Biochemist: A loop phenylalanine, set among lysines and asparagines, marks this site on an intein from Kordia, and our binder is a nanobody.

The target sequence: MKKIYLILIFAFSILFSNAQQKKEIVFLFEDGKDALIENTNEYIYAINREHHFRYRKKDDKKTIVNYASIKNNIFTYETFLKLNKGKKFPDFFSEYTFLIYQKKNESSGFLIEVEKIWLVEEKIID

The starting nanobody: EVQLVESGGGLVQAGGSLRLSCVASGIDLSDSLVAWYRQPPGNERDWVATIFRSFGSNADSVKGRFTVSRDNAKNTLYLQMNSLEPEDTATYYCWDDQSTIWGQGTLVTVSS

Here is the predicted structure of the unmutated complex.
């Protein structure tokens, strides 16, 4: 029993270290600057009221986190584009996982995994 | 005043390696988006690699061969160039998004 437990922990650690994980990009949601559209089964986050991200409520990919744990992953949308300048737009978006941080108090908030969606207006720009 | 000073260029045989450095003064690179560009002789300046905090991005033409890194204690940006090809011959520049300043460049020549 103890050997099996140690083997499972070791295998579990090896599996996580071998799993290819997309880099995580966090956008801060600020009411006013950004917009939220709530539909029956989803939220649409509009960063800078221009760049749309979808959270499907059924996905249950929302957690409470401390701001300190995600502060180094925080991007503005503009800085994210600059990081990928010279790469083929919009293909480079598939290299990343996107998250929205919604502040709830001074030190914590919801971290919400979202997917980029493309409206007609966004495809015309850049 | 902000200054960026590139160094580490030189003549190298194809298949060789070089490490370029970009030392910054007047700006803290640790919280800046910084990039390497190169200008081949007679051509426009091309993007090579960018770094912001722990995030990096490379041009497809150098993917797997070039690595960008930063030493925050030395306020220095690095470009490790491996498996060099004659097509990599260019003047290499570092660039900083905060100041929009370019360095003076360092010449890399890759001979066949």
């Amino acid at each position: 029993m103890k050997k099996i437990y140690l083997i499972l922990i070791f295998a579990f650690s090896i599996l996580f270290s071998n799993a290819q994980q997309k880099k995580e990009i966090v956008f801060l949601f600020e009411d006013g600057k950004d917009a939220l559209i709530e539909n029956t089964n989803e939220y649409i986050y509009a960063i800078n009221r221009e760049h749309h991200f979808r959270y499907r409520k059924k996905d249950d990919k929302k957690t409470i986190v401390n701001y300190a744990s995600i502060k180094n992953n925080i991007f503005t949308y503009e800085t994210f584009l600059k990081l990928n300048k010279g790469k083929k737009f919009p293909d480079f978006f598939s290299e990343y996982t996107f998250l929205i941080y919604q502040k709830k108090n001074e030190s914590s908030g919801f971290l919400i995994e979202v997917e980029k969606i493309w409206l007609v207006e966004e495809k015309i720009i850049d | 005043e902000v200054q960026l000073v590139e160094s580490g260029g030189g003549l190298v045989q194809a298949g060789g390696s070089l490490r370029l450095s970009c030392v910054a003064s007047g700006i803290d690179l640790s919280d800046s988006l910084v990039a390497w560009y190169r200008q081949p002789p007679g051509n426009e300046r091309d993007w090579v690699a960018t770094i912001f905090r722990s995030f990096g991005s490379n041009a497809d033409s150098v993917k797997g061969r070039f690595t960008v890194s930063r030493d925050n204690a030395k306020n220095t940006l690095y470009l490790q160039m491996n498996s060099l090809e004659p097509e990599d011959t260019a003047t290499y520049y570092c660039w900083d998004d905060q100041s929009t300043i370019w360095g003076q460049g360092t010449l890399v020549t890759v001979s066949s």

How do they meet?

Structural biologist: Every structure and outcome here is computed, and none has been confirmed by experiment. Numbering runs sequentially along each chain, with no antibody scheme.

The binder's CDR2 makes most of the contact. Its Phe52 and Phe55 both lie against that phenylalanine, target Phe75, while its Thr50 and Ser57 rest on Leu83 in a target helix. Binder Leu33 in CDR1 and Asp97 in CDR3 meet target Lys82. This design is our first template, meaning the best so far, on which each variant is built.

Biochemist: What happens with binder arginine 53 to leucine, phenylalanine 55 to aspartate and glycine 56 to leucine, all in CDR2?

Structural biologist: That variant is a far poorer predicted binder, with no reliable placement on the target. In the template, Arg53 hydrogen-bonds to the backbone of target Lys71 and Ile74, Gly56 hardly reaches the target, and Phe55 covers a patch including target Ile25, Phe75 and Leu83. Leucine's side chain cannot make those bonds, and aspartate probably suits that greasy patch badly, but their effects are inseparable.

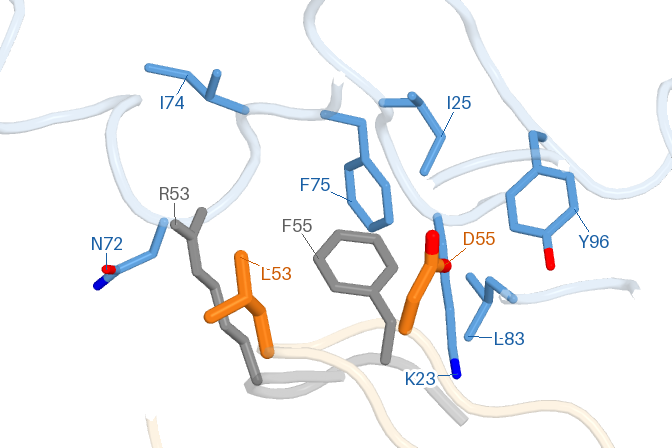
Binder phenylalanine 55 to aspartate and arginine 53 to leucine, overlaid on the template's pose near target Ile25, Ile74 and Phe75, with old side chains gray, new ones orange and target residues blue. Only one of the repeated predictions is pictured each time, with dashes for its possible hydrogen bonds; the text counts only contacts that most of the models share.

Biochemist: And phenylalanine 55 to tryptophan, glycine 56 to arginine and serine 57 to glycine?

Structural biologist: Also a far poorer predicted binder, and its docking is uncertain. Glycine removes the hydroxyl of Ser57, which hydrogen-bonds to the backbone of target Leu83. Tryptophan may be too bulky, and arginine would put positive charge near target Lys23. Any of these could contribute.

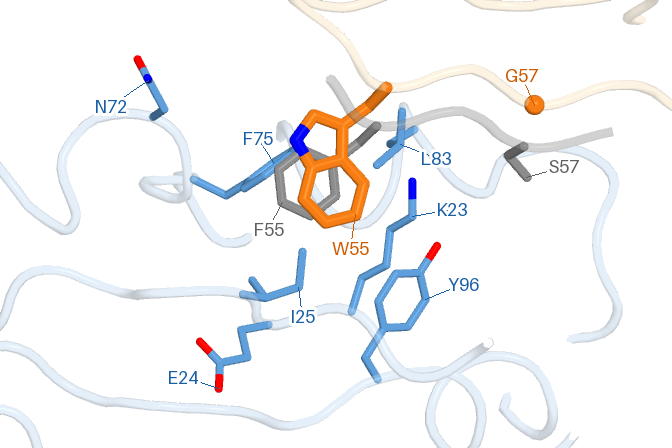
Binder phenylalanine 55 to tryptophan and serine 57 to glycine, with target Ile25, Phe75 and Leu83.

Biochemist: What about threonine 50 to glutamine with phenylalanine 55 to threonine?

Structural biologist: The pair gives a much poorer predicted binder, without a trustworthy pose. Both original residues touch target Leu83, so a longer polar chain at 50 and a smaller one at 55 plausibly spoil the hydrophobic fit.

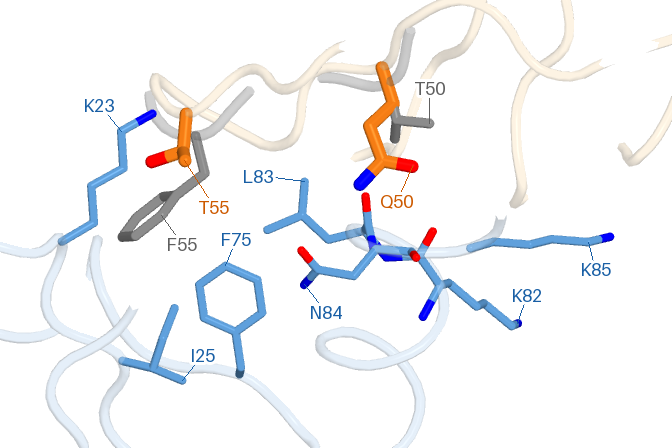
Binder threonine 50 to glutamine and phenylalanine 55 to threonine, overlaid on the template's pose near target Phe75 and Leu83.

Biochemist: And phenylalanine 55 to isoleucine?

Structural biologist: This is a far better predicted binder and becomes the template. Ile55 keeps the contacts with target Lys23, Ile25, Phe75 and Leu83, giving up those with Glu24 and Asn73. Nearby, binder Ser54 gains hydrogen bonds to the backbone of target Asn72, and binder Ser57 gains one to target Asn84. My inference is that a compact, branched hydrophobe fills the patch while letting its neighbours settle against the target.

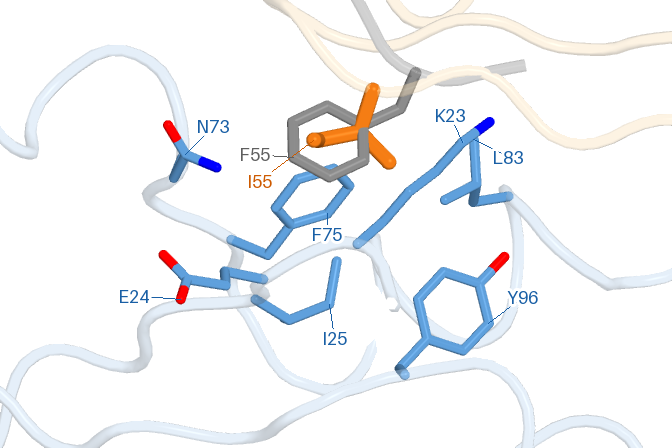
Binder phenylalanine 55 to isoleucine, with target Lys23, Ile25, Phe75 and Leu83.

Biochemist: How do glycine 56 to phenylalanine and asparagine 58 to aspartate fare together?

Structural biologist: They make a better predicted binder, and both enter the template. These CDR2 positions keep their backbone hydrogen bonds, 56 to target Lys23 and 58 to target Lys87, while a close approach of like charges, binder Asp60 and target Glu95, disappears. Aspartate may complement the nearby lysine, and replacing glycine may steady the loop, but neither mutation can take sole credit.

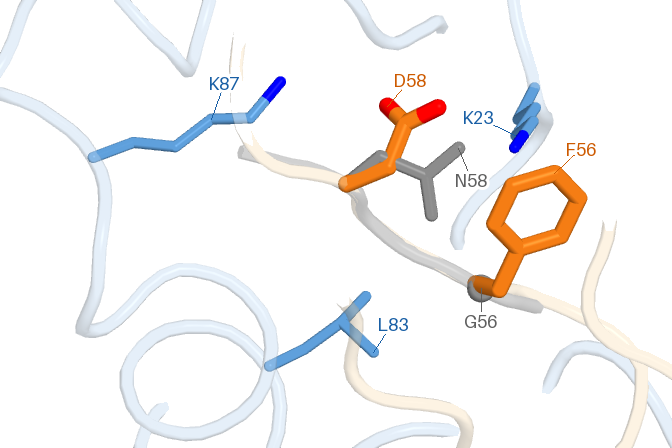
Binder glycine 56 to phenylalanine and asparagine 58 to aspartate, with target Lys23, Leu83 and Lys87.

Biochemist: What does serine 99 to asparagine do in CDR3?

Structural biologist: It yields a far poorer predicted binder that cannot be placed with confidence. Ser99 has no consistent contact with the target, so the contacts leave this unexplained.

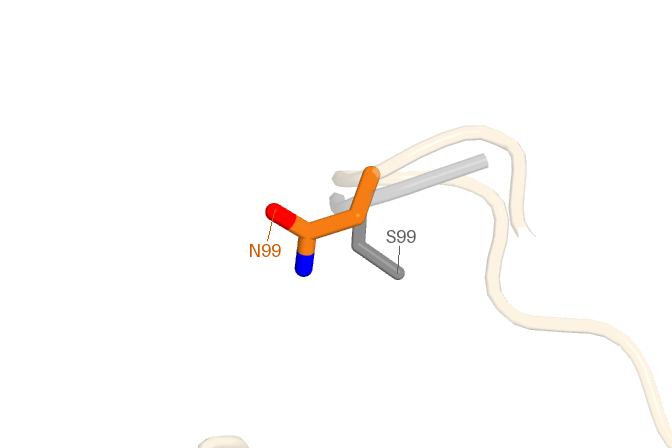
Binder serine 99 to asparagine, overlaid on the template's pose, with no target residue near enough to draw.

Biochemist: And phenylalanine 56 to tryptophan?

Structural biologist: Predicted binding is about the same, so Phe56 stays. Either residue bonds to target Lys23 through its own backbone, which may be why ring size matters little.

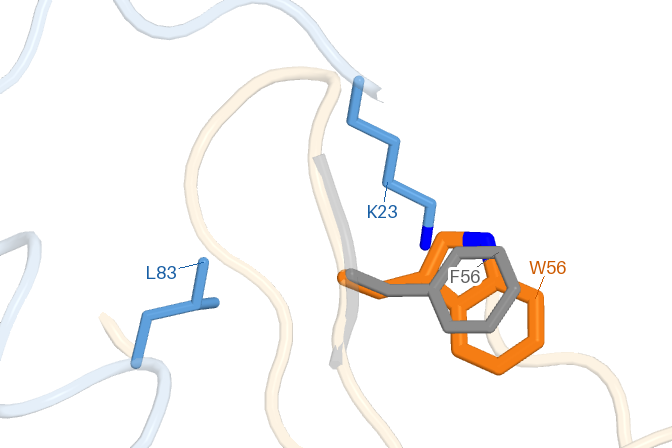
Binder phenylalanine 56 to tryptophan, with target Lys23 and Leu83.

Biochemist: What about aspartate 58 to tyrosine?

Structural biologist: The result is a far poorer predicted binder. The backbone hydrogen bond to target Lys87 is lost, and tyrosine only grazes that residue. New bonds from binder Ser54 to target Asn73 and binder Ser57 to the target Leu83 backbone do not compensate. A small acidic residue seems to suit this spot better than a large neutral ring.

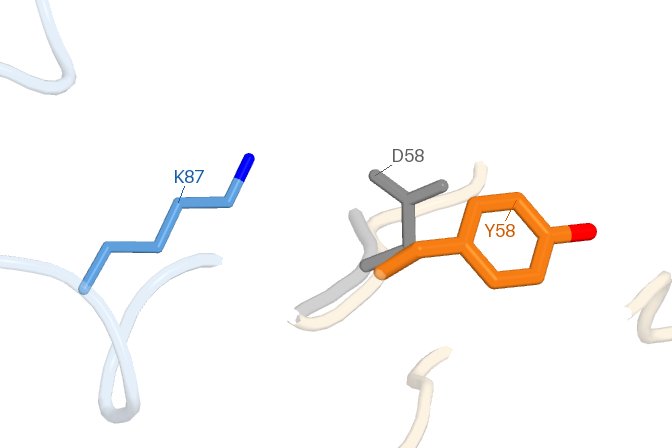
Binder aspartate 58 to tyrosine, with target Lys87.

Biochemist: Suppose arginine 53 to aspartate comes with aspartate 58 to glutamine?

Structural biologist: Then we have a much poorer predicted binder. Asp53 still touches target Asn72 but lacks arginine's bonds to the backbone of target Lys71 and Ile74, presumably because a carboxylate cannot donate to carbonyl oxygens. Gln58 keeps the backbone bond to target Lys87 but drops the negative charge. Either loss could matter, even though binder Lys63 no longer sits close to the like-charged target Lys87.

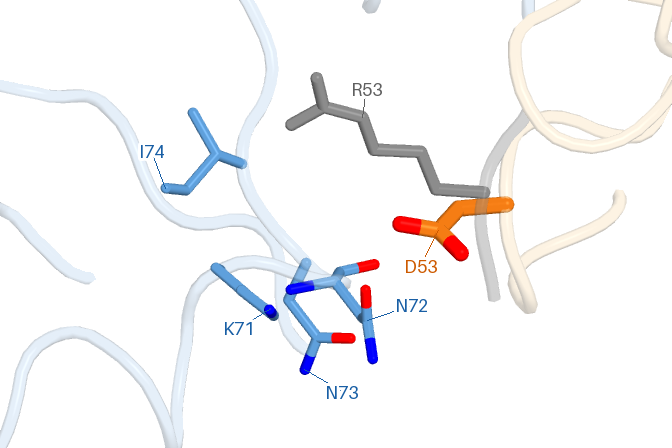
Binder arginine 53 to aspartate, with target Lys71, Asn72, Asn73 and Ile74.

Biochemist: And next door, serine 54 to glutamine?

Structural biologist: It is a comparable predicted binder, and the template keeps serine. Glutamine loses the hydrogen bonds to the target Asn72 backbone, but still touches that residue, reaches target Phe10 and bonds to target Asn73. It looks like an even trade.

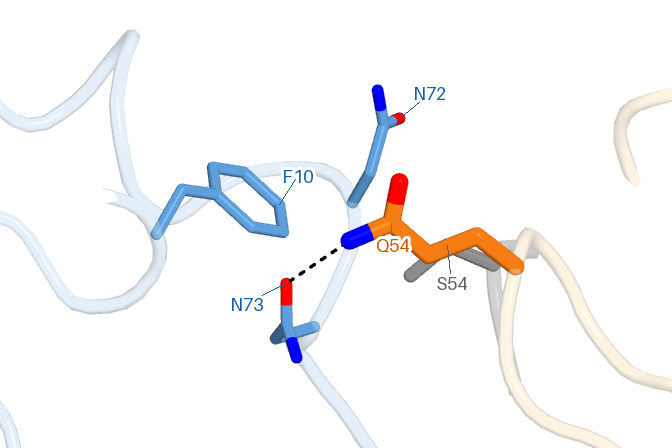
Binder serine 54 to glutamine, with target Phe10, Asn72 and Asn73.

Biochemist: How about isoleucine 55 to phenylalanine, aspartate 58 to glycine and aspartate 97 to serine?

Structural biologist: A far poorer predicted binder emerges, with no dependable pose. It undoes the favorable isoleucine against target Ile25 and Phe75, removes the acid near target Lys87, and removes the carboxylate that forms a salt bridge with target Lys82. The share of each is unknown.

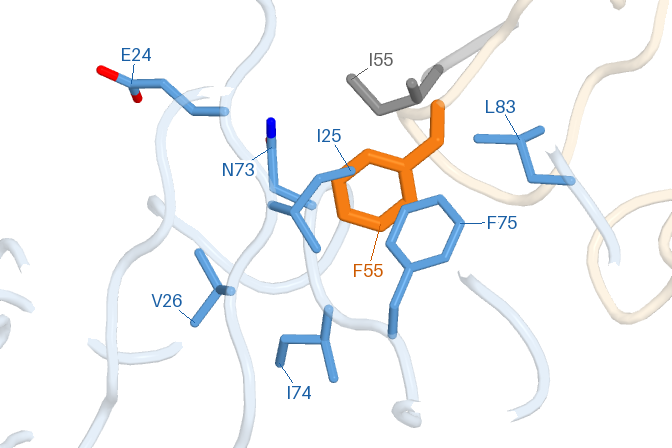
Binder isoleucine 55 to phenylalanine, overlaid on the template's pose near target Ile25, Phe75 and Leu83.

Biochemist: What of aspartate 28 to threonine, arginine 53 to asparagine and threonine 100 to aspartate?

Structural biologist: That is a better predicted binder, and all three join the template. Asn53 retains the contact with target Asn72 and the bond to the target Ile74 backbone, losing the one to Lys71. Its amide can still donate a hydrogen bond, and shedding positive charge may help on a lysine-rich surface. Positions 28 in CDR1 and 100 in CDR3 make no persistent target contact before or after, yet they could contribute indirectly.

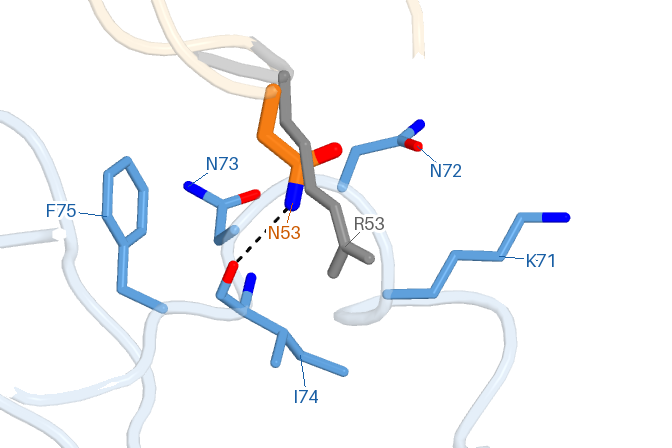
Binder arginine 53 to asparagine, with target Lys71, Asn72 and Ile74.

Biochemist: And serine 54 to threonine, serine 57 to leucine and aspartate 58 to valine?

Structural biologist: Together they make a far poorer predicted binder, whose position is unresolved. The template residues hydrogen-bond to target Asn72, Asn84 and Lys87, respectively. Bulkier or greasier replacements may disturb that polar network.

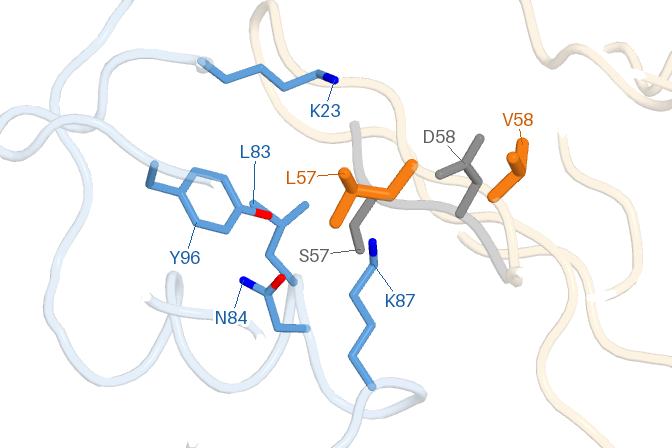
Binder serine 57 to leucine and aspartate 58 to valine, with target Leu83, Asn84 and Lys87.

Biochemist: In CDR1, what does leucine 33 to phenylalanine do?

Structural biologist: It leaves predicted binding essentially unchanged, so leucine remains. The ring extends the contact from target Lys82 to Thr79 and Leu83. Binder Phe56 also settles against target Lys23, and binder Ser57 bonds to the target Leu83 backbone. However, binder Asp58 comes close to target Glu95, and that repulsion may offset the gains.

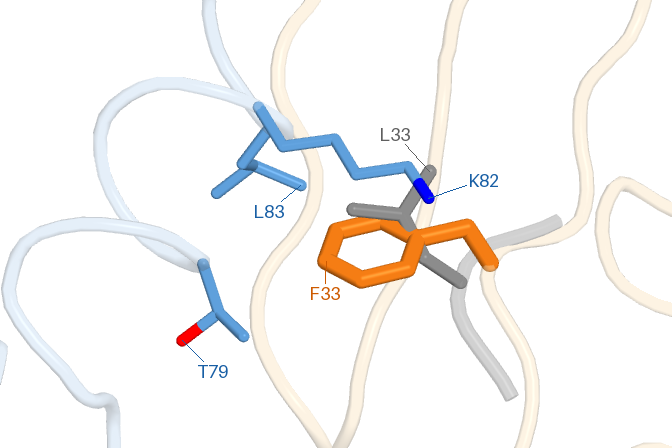
Binder leucine 33 to phenylalanine, with target Thr79, Lys82 and Leu83.

Biochemist: What about threonine 50 to glutamine with isoleucine 51 to aspartate?

Structural biologist: This variant is a much poorer predicted binder and has no convincing pose. Thr50 rests on target Leu83, which binder Ile51 only brushes. Glutamine may crowd that contact, or aspartate may unsettle the nanobody's own packing. Both variants with Gln50 fare badly, but neither isolates it.

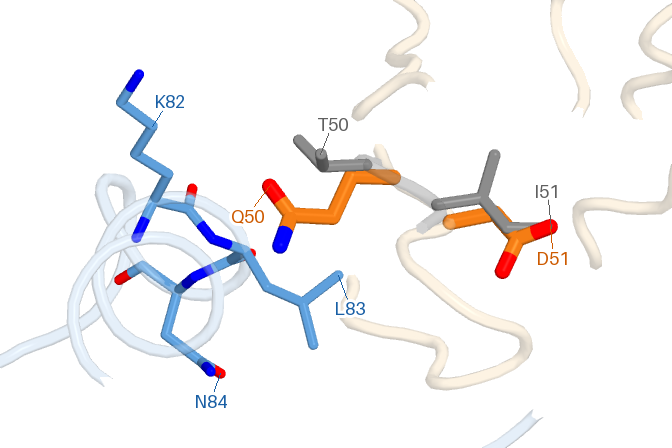
Binder threonine 50 to glutamine and isoleucine 51 to aspartate, overlaid on the template's pose near target Lys82, Leu83 and Asn84.

Biochemist: And serine 57 to glycine, aspartate 58 to serine and aspartate 97 to glutamate?

Structural biologist: Again a far poorer predicted binder. Gly57 loses the bond to target Asn84 and scarcely reaches target Leu83 and Tyr96. Ser58 keeps the backbone bond to target Lys87, and Glu97 keeps the salt bridge to target Lys82. That casts suspicion on position 57, although the charge at 58 is also gone and binder Asp60 again approaches target Glu95.

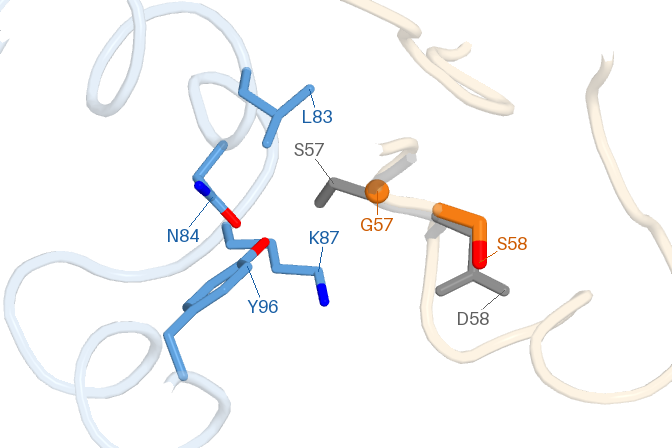
Binder serine 57 to glycine and aspartate 58 to serine, with target Leu83, Asn84, Lys87 and Tyr96.

Biochemist: How does leucine 33 to proline fare?

Structural biologist: It makes a far poorer predicted binder. The nanobody docks differently, with residue 33 leaving target Lys82 for target Lys61, Lys62 and Thr63. Since leucine and phenylalanine both serve here, proline's rigid backbone and missing amide hydrogen may be distorting the binding face.

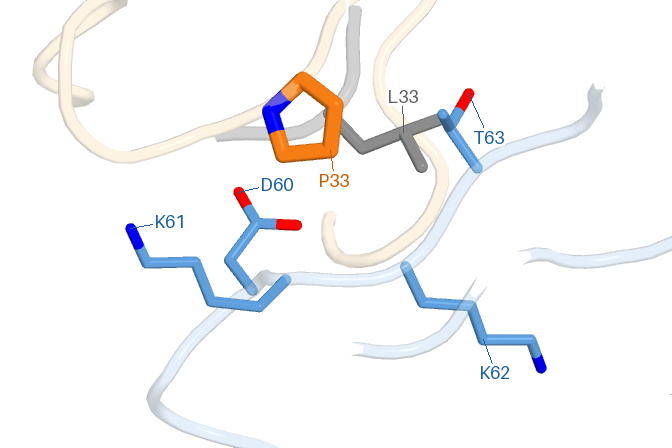
Binder leucine 33 to proline, with the template overlaid on the variant's pose near target Lys61, Lys62 and Thr63.

Biochemist: Which design is best overall?

Structural biologist: The one carrying aspartate 28 to threonine, arginine 53 to asparagine, phenylalanine 55 to isoleucine, glycine 56 to phenylalanine, asparagine 58 to aspartate and threonine 100 to aspartate. It is a far better predicted binder than the start, with a confidently modelled interface.

Its sequence: EVQLVESGGGLVQAGGSLRLSCVASGITLSDSLVAWYRQPPGNERDWVATIFNSIFSDADSVKGRFTVSRDNAKNTLYLQMNSLEPEDTATYYCWDDQSDIWGQGTLVTVSS

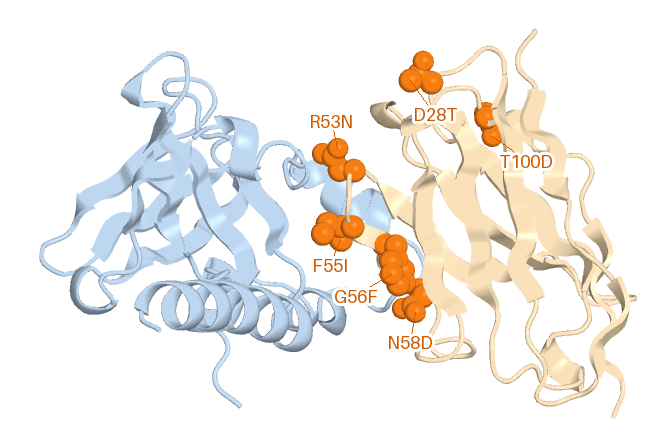
The whole final complex, with the target pale blue, the binder pale orange and side chains that differ from the start as orange spheres.

Biochemist: So what does this target want from a binder?

Structural biologist: The predictions favor a compact hydrophobic centre ringed by hydrogen bonds. The clearest preference is isoleucine at binder 55, against target Ile25 and Phe75. Beside it, binder Phe52 meets target Phe75 and Thr79, and framework Trp47 meets target Gly86 and Lys87, though neither is ever varied.

Around that centre, the favored binder has Thr50 on target Leu83, a hydrogen-bond donor at 53 for the target Ile74 backbone, Ser57 for target Asn84, and acids at 58 and 97 near target Lys87 and Lys82. Much of that evidence comes from combined mutations. Binder 33 tolerates phenylalanine, 54 glutamine and 56 tryptophan, all without clear gain.

The predictions argue against proline at 33, tyrosine at 58 and asparagine at 99. More tentatively, they disfavor polar or oversized residues at 55, glutamine at 50, and giving up the small polar pair of Ser57 and Asp58.